The starting design is a nanobody (VHH) modelled against a DUF6916 domain-containing protein from Alphaproteobacteria. All structures and binding outcomes described here come from computation, not measurement.

Target sequence: MDIAALTIQHFAPRVGESFAVETGQPGPLRIVLREAAVLSARGRPDGRDGFQLLFEGEGPYCLAQLTHRLHHDALGELEMFLVPIAGDGNRFTYQAIFS

Starting design: QWQLVESGGGLVQAGGSLRLSCTASGFTFSSLQFGWYRQTAGNEREWVAWITSDSFTNYADSVKGRFTISRDNAKNTVYLQMNSLKPEDTAVYYCTALERLSTTEATLYWGQGTPVTVSS

The predicted pose of the binder on its target:
Amino acid sequence: MDIAALTIQHFAPRVGESFAVETGQPGPLRIVLREAAVLSARGRPDGRDGFQLLFEGEGPYCLAQLTHRLHHDALGELEMFLVPIAGDGNRFTYQAIFS
Amino acid sequence: QWQLVESGGGLVQAGGSLRLSCTASGFTFSSLQFGWYRQTAGNEREWVAWITSDSFTNYADSVKGRFTISRDNAKNTVYLQMNSLKPEDTAVYYCTALERLSTTEATLYWGQGTPVTVSS
């Protein structure tokens, strides 16, 4: 799936489903899509809506904030910039912004 | 009423540095995620950097190692330090703020933009 062609409708039905992340470690790390939110624009006349995804991953390994290759059975291969935005060493929340 | 006001843009020689500032008002500043986008003439807006409420940062590949985003919650200000500037960095730079409203809704606020020109 071309990242430029992705919309929130590709992801909204996948809330609760897991994605495999290529990490270079033995076995893929899995993260679960927890939220898919419309990202409304304010302050620009031609601002376009986007979307935000929040994923949850188990620790202790925390994904680096960079572009990761993900796999999902229905969506195939995806590249996503993931940012850890919360975590306690056992669980981490990752954000991806499509705007 | 909210505001995002960028400053610090201008003309600079290649290899030089600029520091952009974005002052936010009308928000609970410490709870928001902020970022920078840029736009060159005739092109779509390009994401540059984000900083979360917990001060985690991320950057586009084209600026990694040269640009640093930071925030000062006491001054309600976000910064973009731009070093080793190249002519390709010439653009209008926009400050943005992300406000999460619910599990399905968020708002991305945009500033007016500050122009940066990098001459060779």

The binder's CDR3 and the adjoining Trp110 run along a target strand, pairing backbone to backbone with its Val38, Ser40 and Arg42. CDR2 and framework Trp47 cover a largely hydrophobic patch comprising target Phe81, Val83, Pro84, Ile85 and Ile97. From CDR1, Gln33 hydrogen-bonds to target Gln95. Each mutant is built on and compared with the current lead, initially this design.

## Mutant 1: Y109R

Y109R replaces a CDR3 tyrosine that rests against target Arg42. When binding is examined, the predicted result is a loss relative to the current lead. The mutant cannot be placed reliably on the target. Losing a ring that can stack against arginine is a plausible cause, perhaps compounded by repulsion between positive charges.

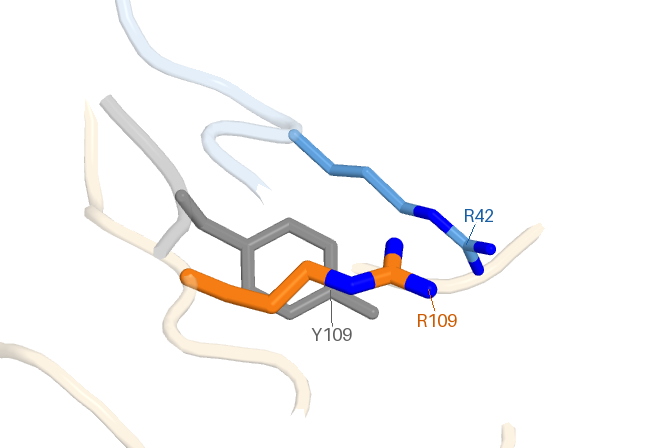
Y109R beside target Arg42, with the old side chain in gray, the new one in orange and the target in blue. Throughout, dashed lines are the polar contacts of just the one model drawn; the text follows the consensus of the predictions, so the two can differ.

## Mutant 2: Y109H

Y109H substitutes a smaller, more polar ring for the same tyrosine beside target Arg42. For this binder, the computed association is disfavored relative to the current lead. No dependable binding geometry emerges. Histidine may offer too little surface to stand in for tyrosine.

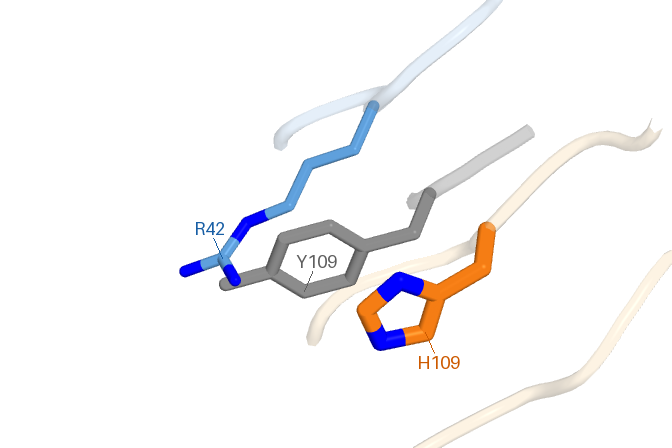
Y109H beside target Arg42.

## Mutant 3: R100K

R100K changes the CDR3 arginine that forms a salt bridge with target Glu35. The prediction is that it enhances binding, and the edit is carried forward. Lys100 keeps the salt bridge, as suits a positive residue facing a carboxylate. The contacts do not explain why lysine is preferred.

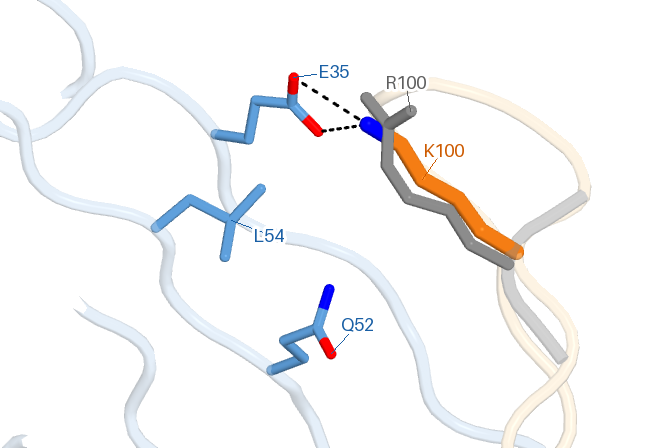
R100K with target Glu35, Gln52 and Leu54.

## Mutant 4: N58S

N58S shortens a CDR2 residue lying against target Gln65 and Val83. With it installed, the nanobody is expected to be an equivalent binder, and the current lead stays. Ser58 touches target Gln65 but no longer Val83, suggesting that this position gains little from the latter contact.

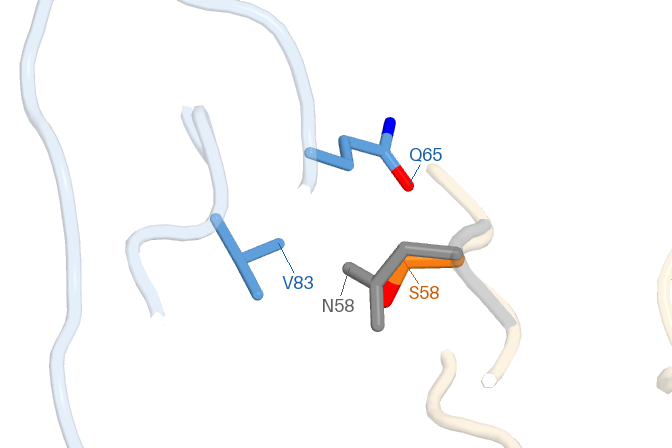
N58S with target Gln65 and Val83.

## Mutant 5: Y109E

Y109E puts a negative charge in place of the tyrosine contacting target Arg42. The modelled result is a loss of binding relative to the current lead.

Glu109 touches target Ala41 and hydrogen-bonds to the Arg42 backbone, forming no salt bridge. Binder Phe56 gains target Ala86, and binder Arg45 is no longer near the like-charged target Arg44. However, binder Trp2 loses target Gly43, and binder Gln33 loses its bond to target Gln95. Since both charges fare worse at position 109, the broad tyrosine ring probably matters more than electrostatics.

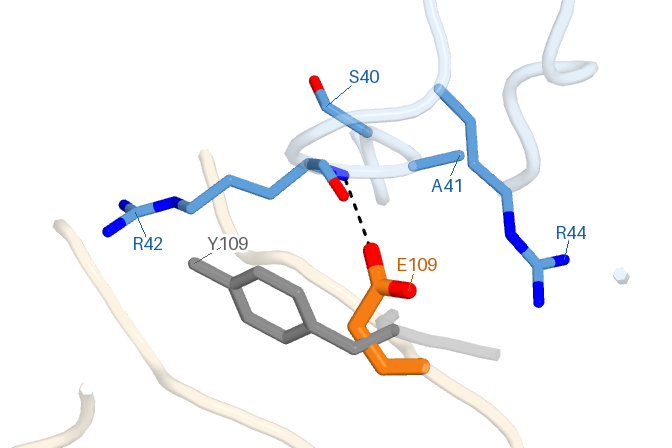
Y109E with target Ser40, Ala41, Arg42 and Arg44.

## Mutant 6: L98I+Y109P

L98I+Y109P alters CDR3 residues that contact target Leu39 and Arg42, respectively. Predicted association is strongly disfavored relative to the current lead, and the complex has no trustworthy arrangement. Proline could distort the backbone between binder Leu108 and Trp110, which both pair with the target strand, but its effect cannot be separated from that of the isoleucine.

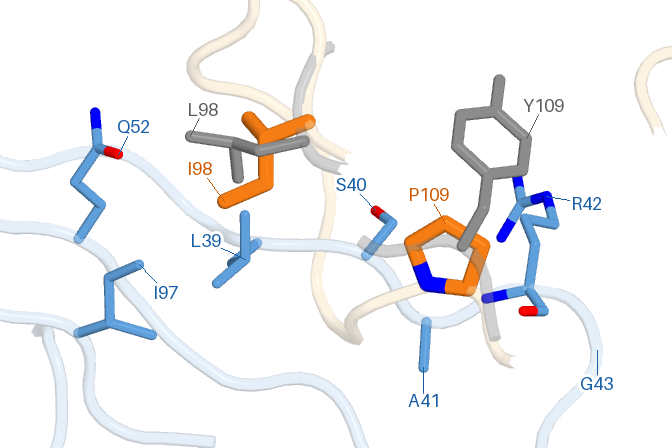
L98I+Y109P laid onto the earlier design's pose, with target residues including Leu39, Arg42 and Gln52.

## Mutant 7: Q33L

Q33L replaces the CDR1 glutamine that hydrogen-bonds to target Gln95. The prediction is that it greatly reduces binding compared with the current lead. The mutant's placement is uncertain. Leucine has no side-chain donor or acceptor, so it may leave the target's amide covered but without a partner.

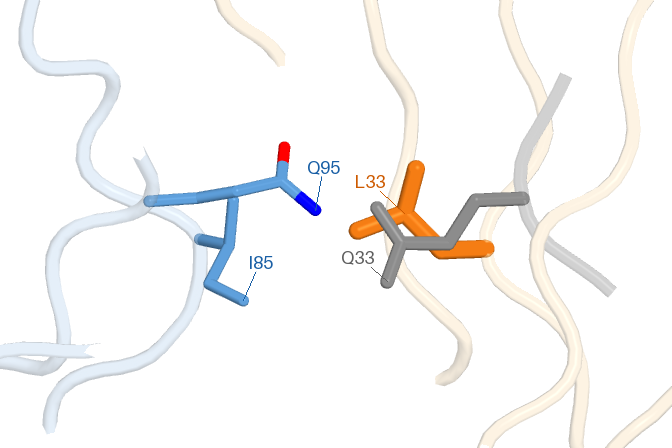
Q33L with target Ile85 and Gln95.

## Mutant 8: Q33Y+T104F

Q33Y+T104F puts aromatic rings at binder Gln33, the partner of target Gln95, and at CDR3 Thr104, whose backbone pairs with target Val38. With both installed, the nanobody is expected to be far inferior to the current lead. Its contacts cannot be assigned reliably. Tyrosine may be too bulky to reproduce the glutamine's hydrogen bond, although either edit could be responsible.

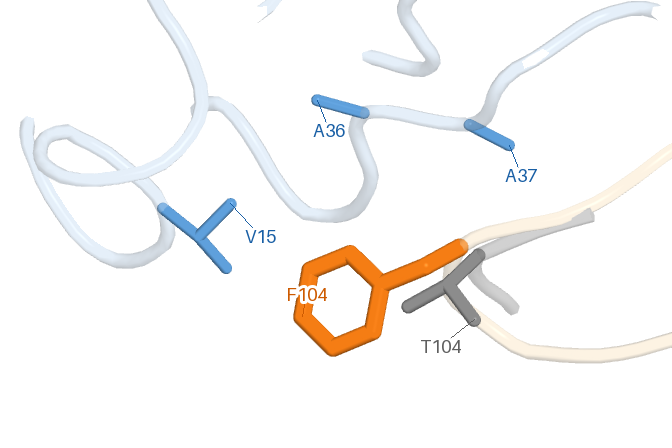
T104F with target Val15, Ala36 and Ala37.

## Mutant 9: F56S+Y59F

F56S+Y59F changes CDR2 at Phe56, which lies on target Pro84 and Ile85, and at Tyr59, which has no consistent target contact. The computed result is a loss of binding relative to the current lead, with no well-defined complex. Removing the ring from the hydrophobic patch seems the likelier cause, though neither edit is tested alone.

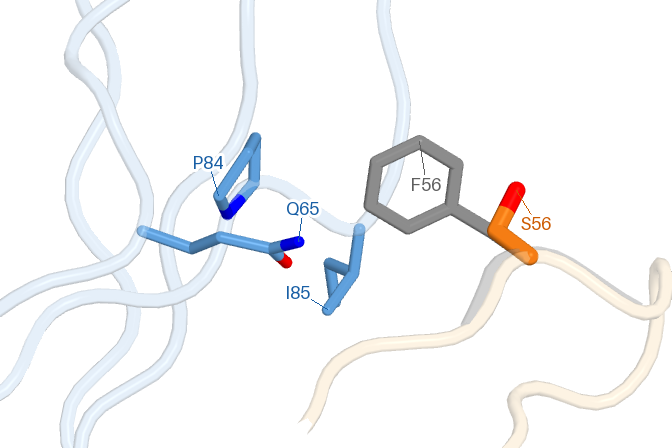
F56S laid onto the earlier design's pose, with target Gln65, Pro84 and Ile85.

## Mutant 10: A106V

A106V enlarges a CDR3 alanine whose backbone hydrogen-bonds to target Val38 and Ser40. For this binder, predicted association is strongly favored over the current lead, and A106V is carried forward alongside R100K.

Val106 keeps the backbone pairing and adds side-chain packing against target Ala37, Leu39 and Gln52. Elsewhere, binder Tyr59 gains a backbone hydrogen bond to target Gln65, while binder Leu98 eases away from target Leu39. Valine probably fills space that alanine leaves open, and its β-branched shape suits an extended strand.

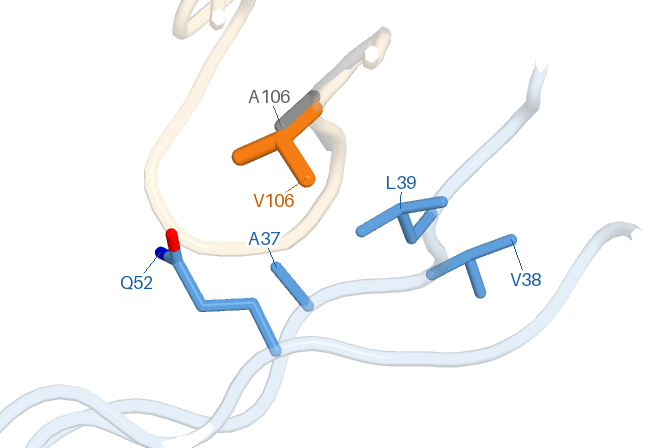
A106V with target Ala37, Val38, Leu39 and Gln52.

## Mutant 11: Y59N+E105N

Y59N+E105N replaces CDR2 Tyr59, with its backbone bond to target Gln65, and CDR3 Glu105, which only grazes target Ala37 and Val38. The pair is predicted to reduce binding sharply relative to the current lead. No reliable placement is found, and the modest original contacts do not explain so large a loss. Asparagine's low preference for strands might matter at position 105.

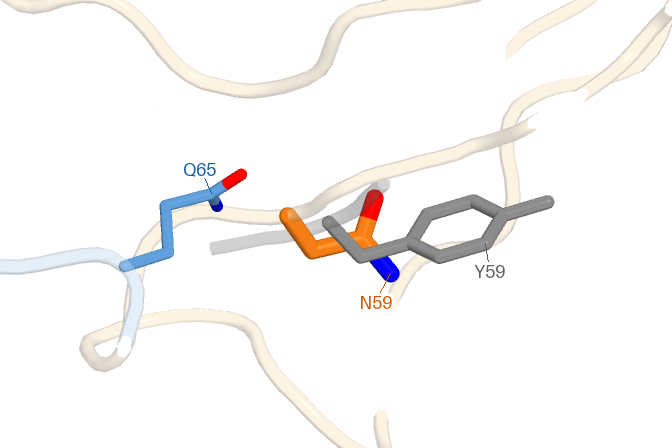
Y59N beside target Gln65.

## Mutant 12: T52L

T52L lengthens a CDR2 residue that sits against target Ile85. With it installed, the nanobody is expected to be a much poorer binder than the current lead.

Leu52 reaches target Val83 as well as Ile85. Binder Phe56 and Thr57 pick up contacts with target Gln65, and binder Leu98 with target Ile97. In exchange, binder Trp47 loses target Gln65 and Val83, and binder Trp50 loses its packing against target Gln95. The larger side chain may shift the interface enough to unseat the tryptophans, at a cost the new contacts do not repay.

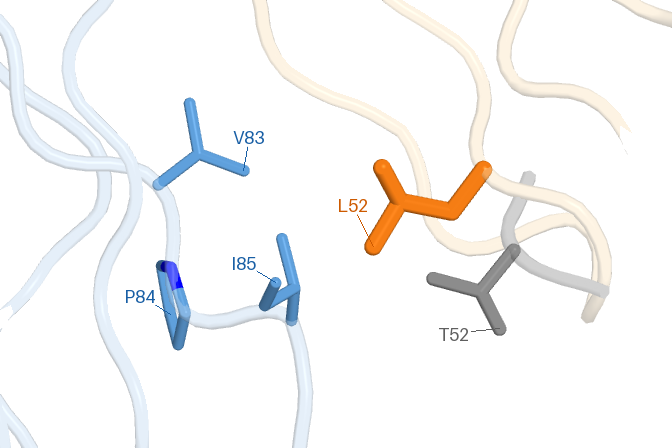
T52L with target Val83, Pro84 and Ile85.

## Mutant 13: T103Q

T103Q changes a CDR3 threonine in contact with target Glu35. The predicted result is parity with the current lead, so the edit is not kept. Gln103 makes the same contact, suggesting that its extra length finds nothing further to engage.

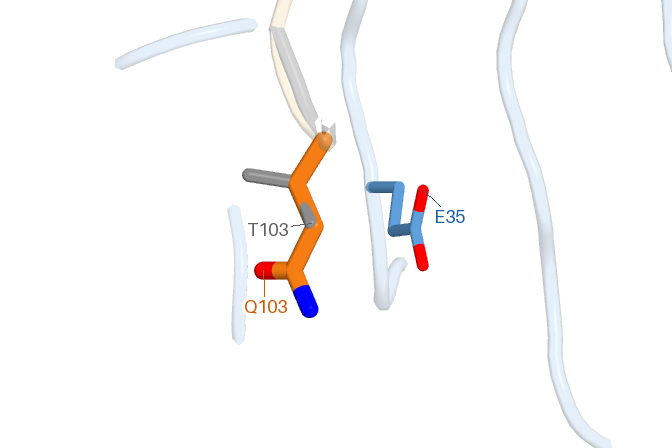
T103Q beside target Glu35.

## Mutant 14: Q33S+L98I

Q33S+L98I shortens the CDR1 partner of target Gln95 and reshapes CDR3 Leu98, now only in light contact with target Leu39, Gln52 and Gln95. Modelled association is heavily disfavored relative to the current lead, and the binding geometry is unresolved. Serine may be too short to reach target Gln95. However, L98I also appears in another large loss and may contribute.

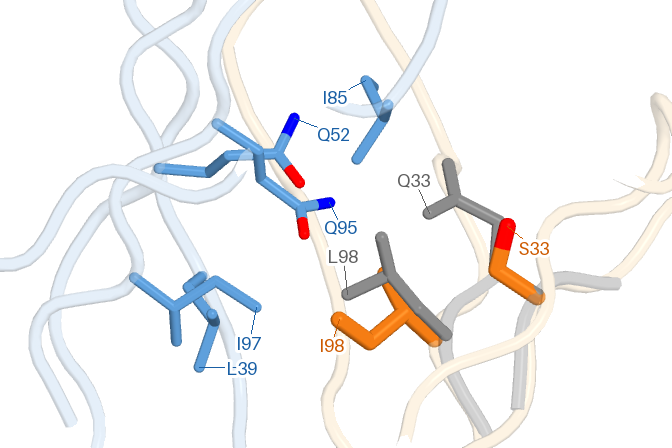
Q33S+L98I laid onto the earlier design's pose, with target Leu39, Gln52, Ile85, Gln95 and Ile97.

## Mutant 15: Y59T+T107V

Y59T+T107V alters CDR2 Tyr59, which has a backbone bond to target Gln65, and CDR3 Thr107, which lies against target Ser40 and Arg42. The prediction is that the pair enhances binding, and both edits join the current lead.

Thr59 only brushes target Gln65, and Val107 retains just the contact with target Arg42, so added contacts do not explain the gain. Valine may suit the paired strand and the aliphatic stem of that arginine, but neither edit can be credited separately.

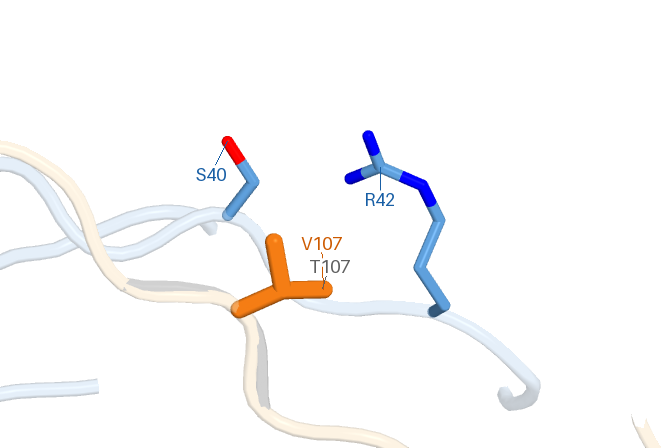
T107V with target Ser40 and Arg42.

## Mutant 16: N58S

N58S recurs in a background where binder Asn58 touches target Gln65 and Val83 and hydrogen-bonds to the Pro84 backbone. The mutant is expected to bind about as well as the current lead and is not adopted. Ser58 keeps the hydrogen bond but loses the packing, while binder Phe56 gains contact with target Pro84. A small polar residue appears sufficient in both backgrounds.

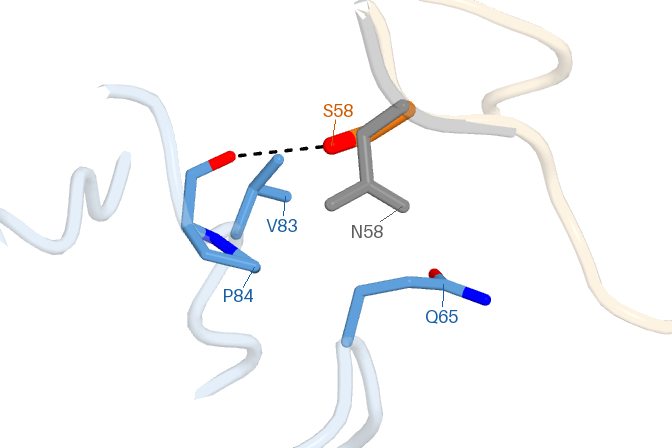
N58S with target Gln65, Val83 and Pro84.

## Mutant 17: T104I+V106Y

T104I+V106Y changes two CDR3 residues that pair with the target strand, of which Val106 also nestles against target Ala37, Leu39 and Gln52. The computed result is a large loss of binding relative to the current lead.

Both positions keep their backbone bonds. Tyr106 still touches target Ala37 and Gln52 and adds a hydrogen bond to Glu35, but loses Leu39. The ring may be too large for the space valine fills, although a cost from Ile104 cannot be excluded.

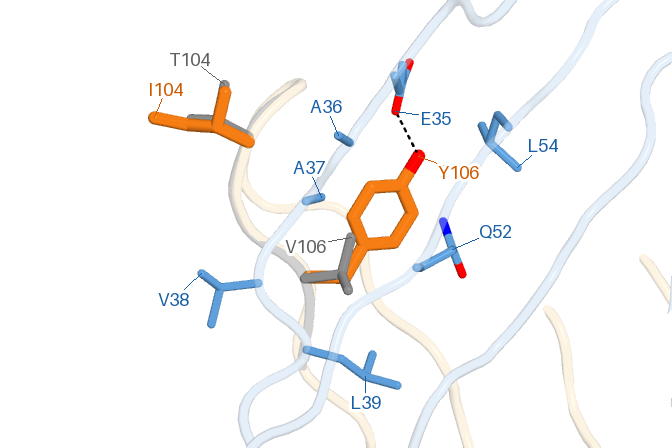
T104I+V106Y with target residues including Glu35, Ala37, Val38, Leu39 and Gln52.

## The best design and what the target favors

The best design is mutant 15, which carries Y59T+R100K+A106V+T107V. It is predicted to bind far better than the starting design, and its interface is modelled with confidence.

Final sequence: QWQLVESGGGLVQAGGSLRLSCTASGFTFSSLQFGWYRQTAGNEREWVAWITSDSFTNTADSVKGRFTISRDNAKNTVYLQMNSLKPEDTAVYYCTALEKLSTTEVVLYWGQGTPVTVSS

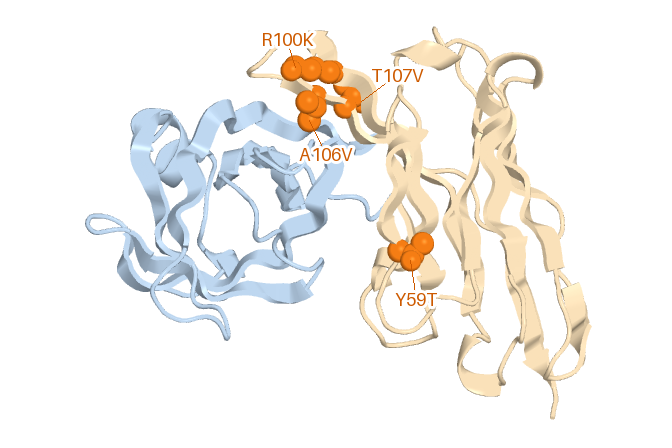
The whole final complex, with the target in pale blue, the binder in pale orange and side chains that differ from the start as orange spheres.

The predictions favor a binder whose positions 104, 106, 108 and 110 pair through the backbone with the target strand from Val38 to Arg42. Along this stretch, the clearest gain comes from a compact hydrophobic valine at 106, facing target Ala37, Leu39 and Gln52. They also favor tyrosine at 109 against target Arg42, lysine over arginine at 100 opposite target Glu35, and glutamine at 33 to bond with target Gln95.

Over the target's hydrophobic patch, the preferred design keeps binder Trp47, Trp50 and Phe56 around a small Thr52. Binder Thr59 and Val107 are favored as a pair, while positions 58 and 103 tolerate the polar alternatives tried.

The predictions argue against arginine, glutamate or histidine at 109 and against leucine at 33 or 52. Proline at 109, tyrosine at 106, serine at 56, isoleucine at 98, asparagine at 59 or 105, and serine or tyrosine at 33 are also suspect, although the evidence for these comes only from paired edits.